The surface we are looking at is almost entirely helical: a run of short helical segments joined by a loop residue, with a little of another helix alongside. It belongs to a Dabb family protein from the PVC group of bacteria, and our sequence may be just one domain of that protein. The binder covering it is a nanobody of 121 residues. Every structure and binding effect I describe comes from computation, and none has been measured at the bench.

Here is the target: MLVHTVYFWLKSDLTAAQREAFAAALASLRGIPMEAFYTGRPAALPARPVVDATFDHAITCVFADIAAHNVYQTHPLHLAFLAQCKTWWTRVQIYDAN

And here is the starting nanobody: QVQLVESGGRLVQTGGSLRLSCAASGDTSRVVVMGWFRQAPGKEREFVAAILVRGRGQYYADSVAGRFTISRDNAKNTVALQMNSLKPEDTAIYYCAAFARIYGYDFILYWGQGTQVTVSS

The predicted pose of the binder on its target:
């Protein structure tokens, strides 16, 4: 299994409508074949020094293997998400583990 | 290096149908996905439909699934969007898009100029 986790930091001057559109576009990625898909915002948990809660949105994608991940990367729904949203973030951080 | 020209946008009545067309020209050898996006007044540009240029696969936004059909004509490098059961909320400028793969997972995104679709009550 490959676990693909992505954290997004959005531009501070986005409107509420733009933030809502980002969340909806990000959620649309669940239509891409994979083992599991989760999306969320920073959890309302007590602050701790080792916890980075500075991101705005996160996704976790579980793929059966690297080949399934590669299909995701070029999938039309993933490209559509990038086309709609890429100019709205200032930072992206990716962690890939298997 | 890729030029996209849309056609077919016009005023139609609620419940009506309309067919949009997009012709791609120039260096299309790296184009892997073509699709349609739309932007309604006061809203952000949103995904409508996409199609693989090679192989099989059509993908739709939930808001248009079952009503719109994307298709391609390989001989003419054209992509069409058949829009049925149109609603006032489908009123928007419709943009053709092409995704050209350049290296690894990088791509260049090309846009057409847009074609206006207006759905009256």
């Amino acid at each position: 299994m490959l676990v693909h986790t992505v954290y997004f930091w959005l531009k501070s001057d986005l409107t509420a409508a733009q933030r809502e559109a980002f969340a909806a576009a990000l959620a649309s990625l669940r239509g891409i074949p994979m083992e599991a898909f989760y999306t969320g915002r920073p959890a309302a948990l007590p602050a701790r020094p080792v916890v980075d809660a500075t991101f705005d949105h996160a996704i976790t994608c579980v793929f059966a293997d690297i080949a399934a991940h590669n299909v995701y990367q070029t999938h039309p729904l993933h490209l559509a998400f990038l086309a709609q949203c890429k100019t709205w973030w200032t930072r992206v951080q990716i962690y890939d583990a298997n | 290096q890729v030029q996209l020209v849309e056609s077919g946008g016009r005023l139609v009545q609620t419940g009506g149908s309309l067919r949009l067309s997009c012709a791609a020209s120039g260096d299309t050898s790296r184009v892997v996905v073509m699709g349609w996006f739309r932007q309604a007044p006061g809203k952000e540009r949103e995904f409508v439909a996409a199609i693989l240029v090679r192989g099989r696969g059509q993908y739709y936004a939930d808001s248009v699934a079952g009503r719109f059909t994307i298709s391609r004509d390989n001989a003419k490098n054209t992509v069409a969007l058949q829009m049925n059961s149109l609603k006032p909320e489908d009123t928007a400028i419709y943009y053709c898009a092409a995704f050209a793969r350049i290296y690894g997972y990088d791509f260049i995104l090309y846009w057409g100029q847009g074609t206006q679709v207006t759905v009256s009550s």

Numbering runs sequentially along each chain, with no antibody scheme. At the outset, the nanobody's CDR1 and CDR2 gather around target P76, CDR3 reaches from target H69 to A83, and the framework meets target L77, A80, A83, Q84, Q18 and W88. A script picks each replacement and makes it in the parent sequence, meaning the best design so far. Each replacement is in the nanobody and is judged against that parent.

We begin with F99L, in CDR3, where the phenylalanine rests against target L79 and A83. Should this replacement be made, recognition of the target is predicted to deteriorate sharply. The complex no longer settles into a trustworthy arrangement, so I have no new contacts to show. Leucine is just as greasy, but it probably cannot fill the space a flat ring occupies.

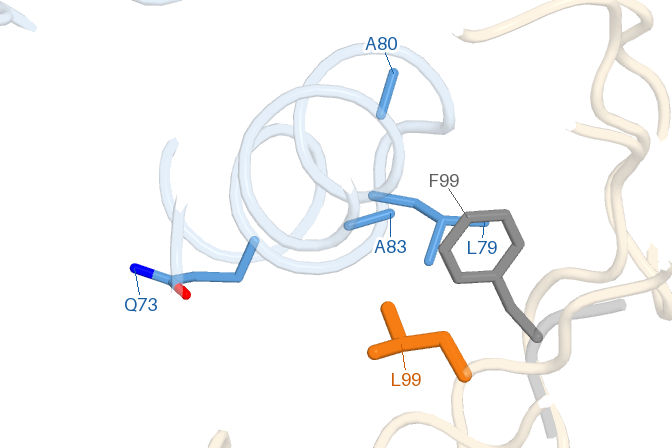
F99L beside target Q73, L79, A80 and A83, with the old side chain in gray, the new one in orange and the target's residues in blue. The close-ups each come from a single predicted structure, whose polar contacts are dashed; some don't hold up in repeat predictions, and the text doesn't count them.

Next is Y105K, also in CDR3. The tyrosine lies along target H69, N70 and Q73 and hydrogen-bonds to N70. Note that this replacement weakens the predicted affinity. Lysine only grazes H69 and N70, and the hydrogen bond is gone. A thin, flexible chain seems a poor substitute for a ring on this polar patch.

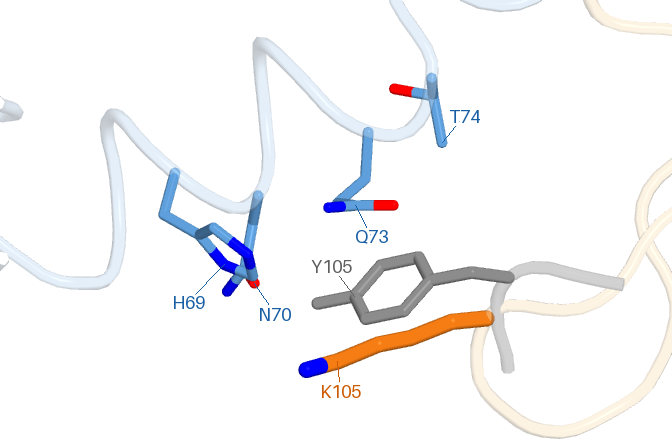
Y105K with target H69, N70, Q73 and T74.

Over in CDR2, L52M changes a leucine that sits against target P76. The computed change in binding is a decrease. Methionine still touches P76, and nanobody Y59 even gains a hydrogen bond to target H75, so the contacts do not account for the loss. Methionine's greater flexibility may carry a cost.

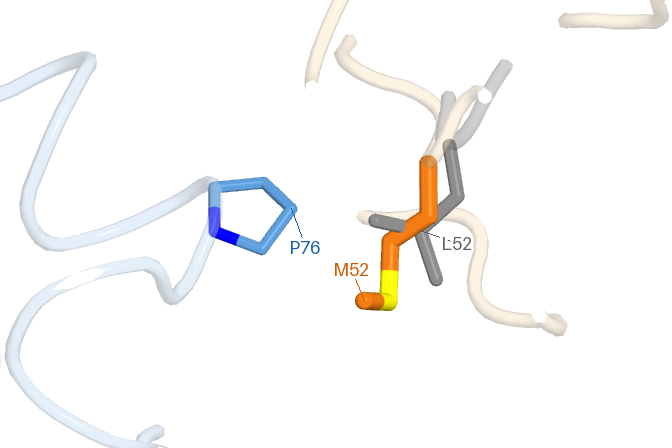
L52M with target P76.

With Y105H we return to the tyrosine that covers target H69, N70 and Q73 and bonds to N70. Should histidine go here, recognition is expected to continue essentially unaltered. It lies against N70 and Q73, without the H69 contact or the hydrogen bond. A smaller ring apparently does enough in this setting, but with no gain, the parent keeps its tyrosine.

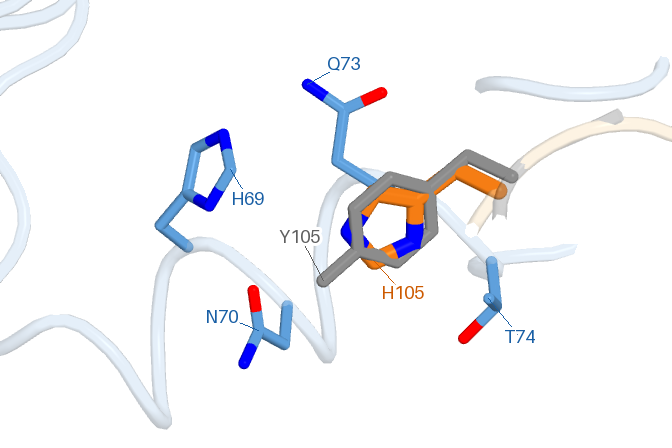
Y105H with target H69, N70, Q73 and T74.

L109W alters a CDR3 leucine whose partner is target A83. This one, we note, greatly weakens the modelled affinity. No reliable binding geometry emerges. My inference is that the large indole has too little room against the helix.

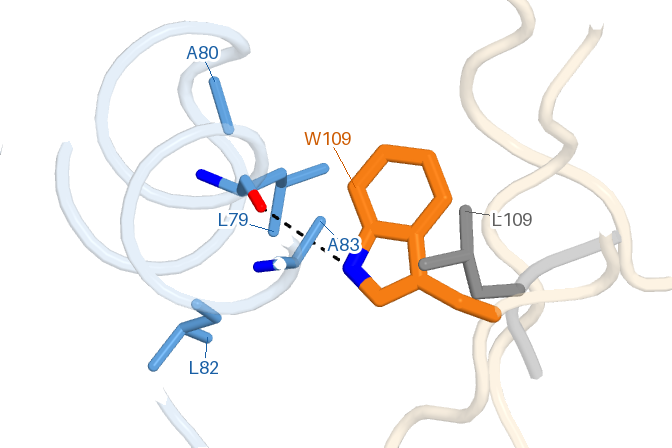
L109W with target L79, A80, L82 and A83.

Now consider Y105R, again replacing the ring that spans target H69, N70 and Q73. For binding, the prediction is a decrease. Arginine keeps a hydrogen bond to N70 and touches Q73, but it no longer lies against H69 or N70. Together with lysine, this suggests that long, positive side chains suit the patch poorly, even when they supply the bond.

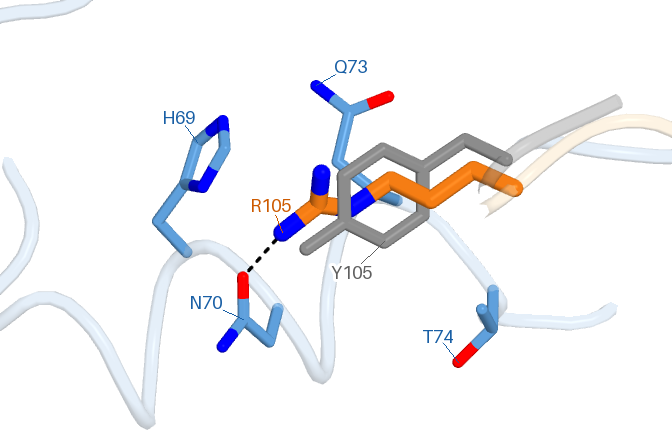
Y105R with target H69, N70, Q73 and T74.

In CDR1, V33L changes a valine that nestles against target P76 and L79. If we make it, predicted recognition deteriorates severely. The calculation cannot place the nanobody with any assurance. Leucine adds just one carbon and branches farther from the backbone, so this spot is probably a close fit for valine.

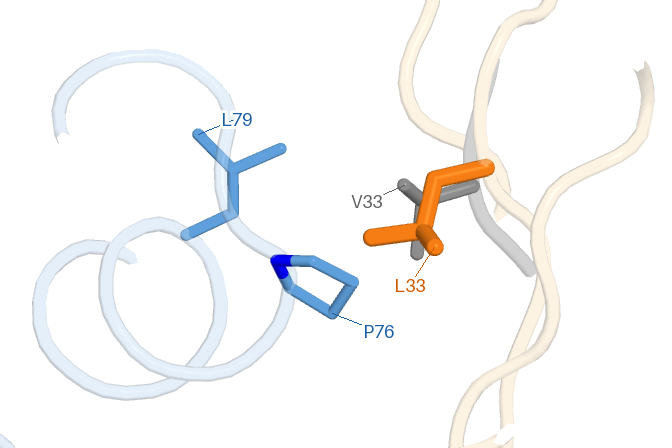
V33L with target P76 and L79.

Y59L takes us to CDR2, where the tyrosine stretches across target H75, P76 and L77. Note a much weaker predicted affinity here. This design also lacks a dependable docked structure. Aromatic rings stack well on proline and histidine, and leucine likely cannot offer the same broad face.

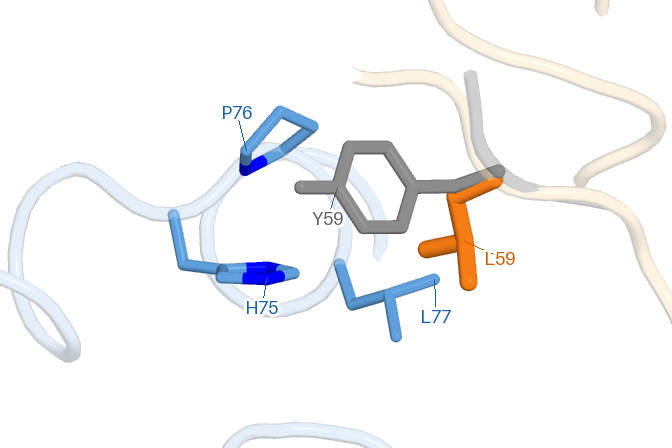
Y59L, laid onto the earlier design's pose, with target H75, P76 and L77.

L109E revisits the CDR3 leucine that touches target A83. The computed change in binding is a large increase. Glutamate keeps the A83 contact and forms a salt bridge with target K86. Its methylene groups can lie on the alanine while its carboxylate meets the lysine, a pairing that neither leucine nor tryptophan can make, and that plausibly explains the gain. L109E joins the parent sequence.

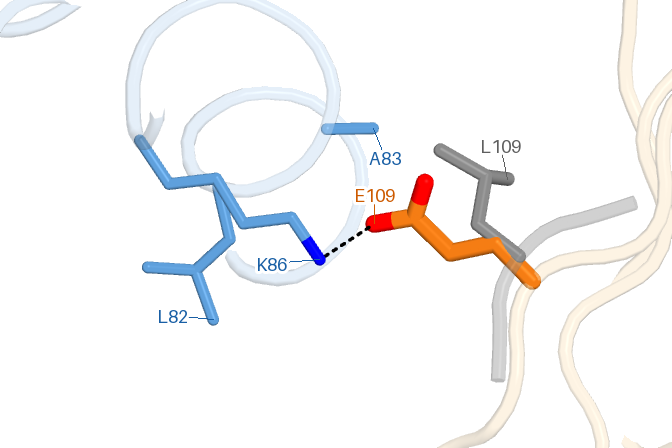
L109E with target L82, A83 and K86.

On this new parent comes Y105H again, with the tyrosine still against target H69, N70 and Q73 and bonded to N70. Should it be made now, recognition is predicted to deteriorate. Histidine touches N70 and Q73, and this time it does hydrogen-bond to N70. It misses H69, but it did so before at no cost, so the contacts leave the difference unexplained. A replacement that is neutral in one parent need not be neutral in another.

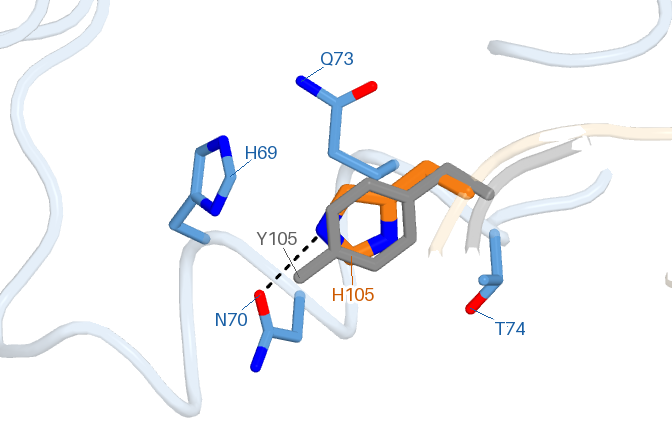
Y105H in the E109 parent, with target H69, N70, Q73 and T74.

Then we have L52Y, at the CDR2 leucine resting on target P76. This replacement, you will note, improves the predicted affinity. Tyrosine stays on P76, while elsewhere nanobody F37 picks up target Q84 and nanobody Y59 hydrogen-bonds to target H75. That bond also appeared with methionine, so it is unlikely to be the whole explanation. Perhaps a rigid ring sits better on the proline. We carry L52Y forward alongside L109E.

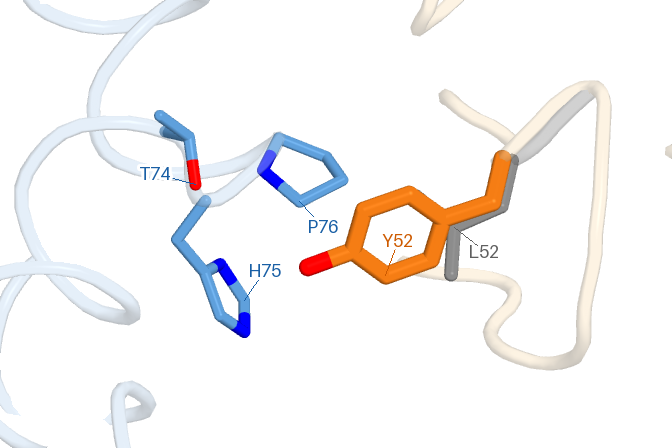
L52Y with target T74, H75 and P76.

I102R concerns a CDR3 isoleucine with no lasting hold on the target. The computed change in binding is essentially none. Arginine finds no steady partner either, which is presumably why such a different side chain is tolerated. The parent keeps its isoleucine.

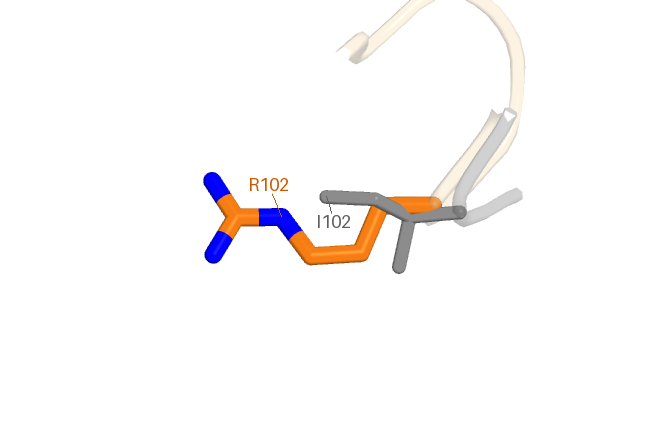
I102R, with no target residue near enough to be drawn.

Nearby, G104L replaces a glycine that likewise makes no persistent contact with the target. Should leucine be put there, recognition is expected to stay much as it is. The new side chain merely brushes target T74, probably too lightly to matter. This replacement is also left behind.

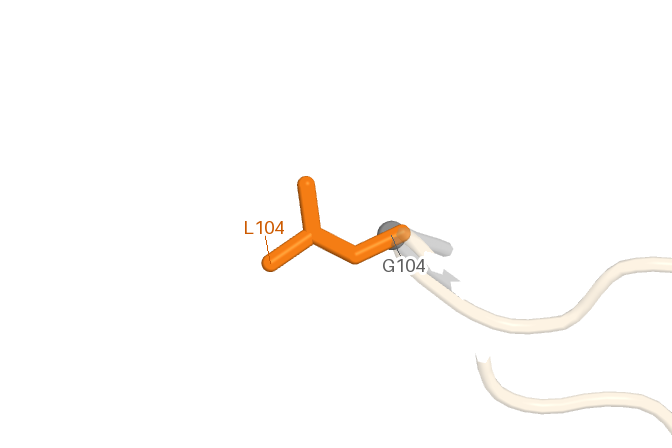
G104L, with no target residue within drawing range.

F99Y adds a hydroxyl to the CDR3 ring that sits on target L79 and A83. Note that the modelled affinity falls steeply. Tyrosine still touches both, but target Q84 loses its contact with nanobody F37 and its backbone hydrogen bond with nanobody F47. The hydroxyl may fit badly in this nonpolar spot and shift the neighboring framework.

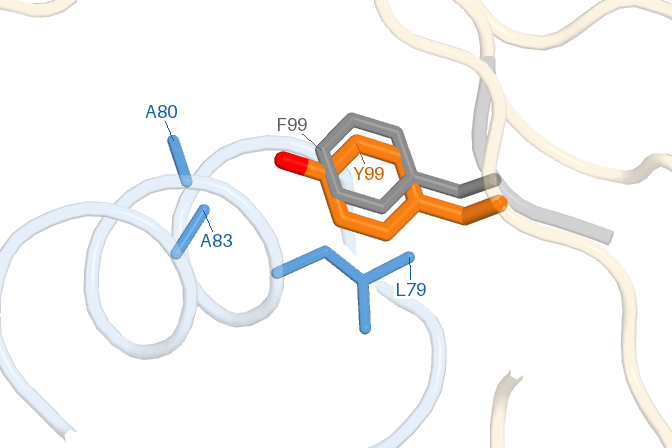
F99Y with target L79, A80 and A83.

F99L now comes up in the current parent, where the phenylalanine has the same partners, target L79 and A83. The predicted change in binding is a large decrease. This time we can inspect the contacts, and leucine reaches both residues. Nanobody R45 gains a backbone hydrogen bond with target Q84, Y52 touches target H75, and E109 lies more closely against target K86. Yet the same F37 and F47 links to Q84 disappear as with tyrosine. I infer that phenylalanine's exact shape helps seat the framework, and that the added contacts do not compensate.

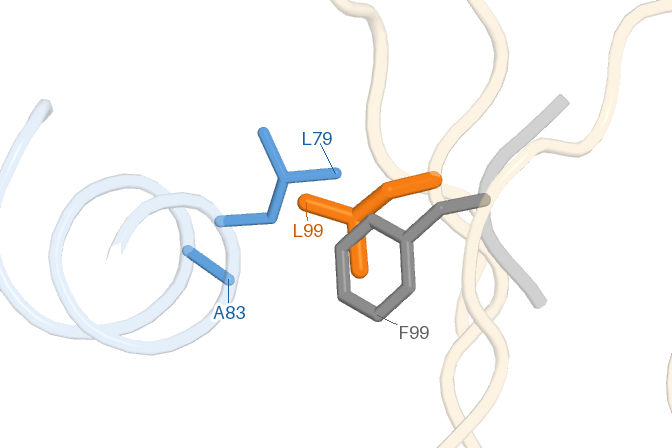
F99L in the Y52/E109 parent, with target L79 and A83.

Y52F removes the hydroxyl from the CDR2 tyrosine lying on target P76. If that is done, recognition is predicted to deteriorate. Phenylalanine keeps the P76 contact, so a ring alone does not match tyrosine. The hydroxyl appears to contribute, although no hydrogen bond from it to the target shows us how.

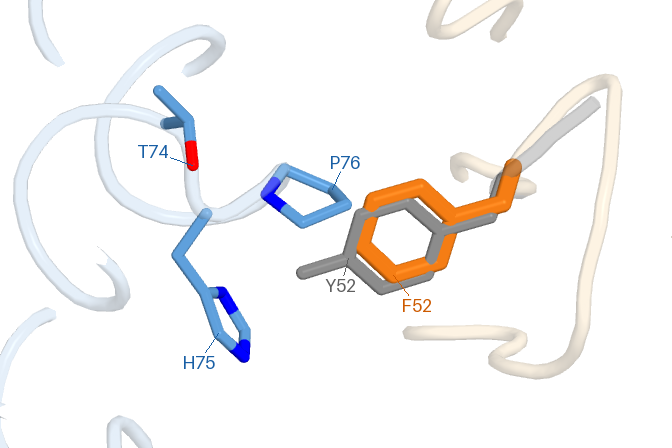
Y52F with target T74, H75 and P76.

F107W changes a CDR3 phenylalanine that, in this parent, rests against target T74 and L79. We note a weaker predicted affinity. Tryptophan has the same partners, but nanobody F37 loses touch with target Q84. The larger ring may nudge the nanobody out of its preferred position.

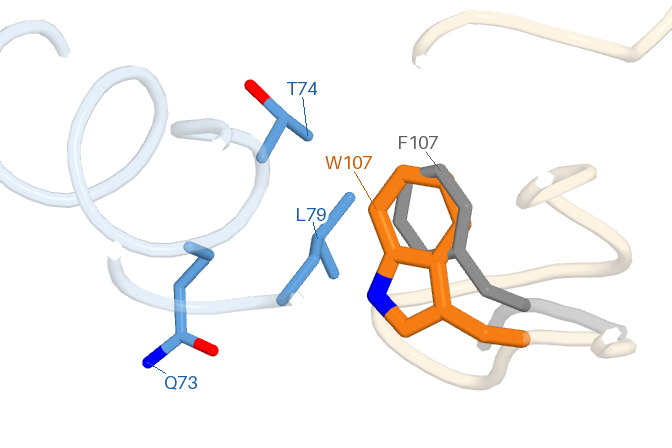
F107W with target Q73, T74 and L79.

E109P replaces the glutamate that touches target A83 and pairs with target K86. The computed change in binding is a decrease. Proline holds no steady contact with the target, and nanobody F37 again loses Q84. Giving up the salt bridge is a likely cause, though proline also constrains the backbone. The parent keeps its glutamate.

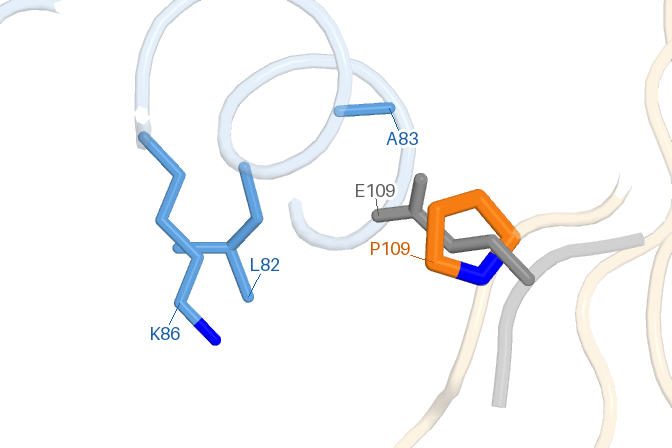
E109P with target L82, A83 and K86.

The best design overall is therefore L52Y/L109E. It is predicted to bind far better than the starting nanobody, and its interface is modelled with confidence.

Its sequence is: QVQLVESGGRLVQTGGSLRLSCAASGDTSRVVVMGWFRQAPGKEREFVAAIYVRGRGQYYADSVAGRFTISRDNAKNTVALQMNSLKPEDTAIYYCAAFARIYGYDFIEYWGQGTQVTVSS

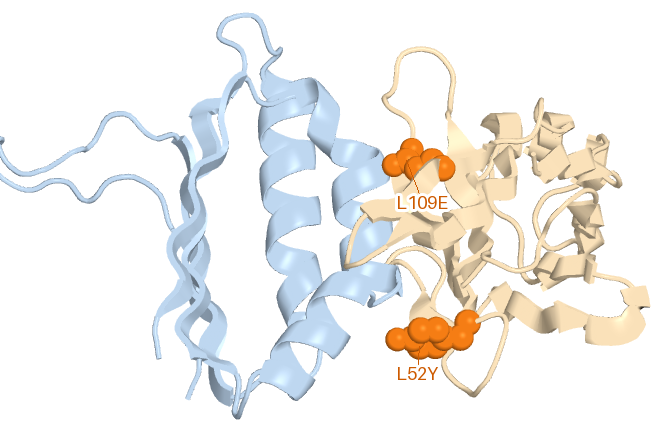
The whole final complex, with the target in pale blue, the nanobody in pale orange and the side chains changed by L52Y/L109E as orange spheres.

So what does this target want from a binder? Across the nonpolar center formed by target P76, L77, L79, A80 and A83, the predictions favor closely fitted side chains: a compact valine at nanobody position 33, phenylalanines at 99 and 107, and tyrosines at 52 and 59. At the rim, they favor a tyrosine at 105 against target N70 and Q73, and above all a glutamate at 109 to pair with target K86.

The framework also carries part of the modelled interface. Nanobody F37, F47 and W111 lie along the target helix from L77 to Q84, and E44 meets target Q18 and W88, although none of these is varied here. Nanobody positions 102 and 104 make little predicted difference with the replacements tried.

The predictions argue against extra bulk at 33 and 107, tryptophan or proline at 109, and long positive side chains at 105. They also disfavor methionine or phenylalanine at 52, leucine at 59, and either leucine or tyrosine at 99. The pattern they favor is a snug, largely aromatic core with a complementary charge at its edge.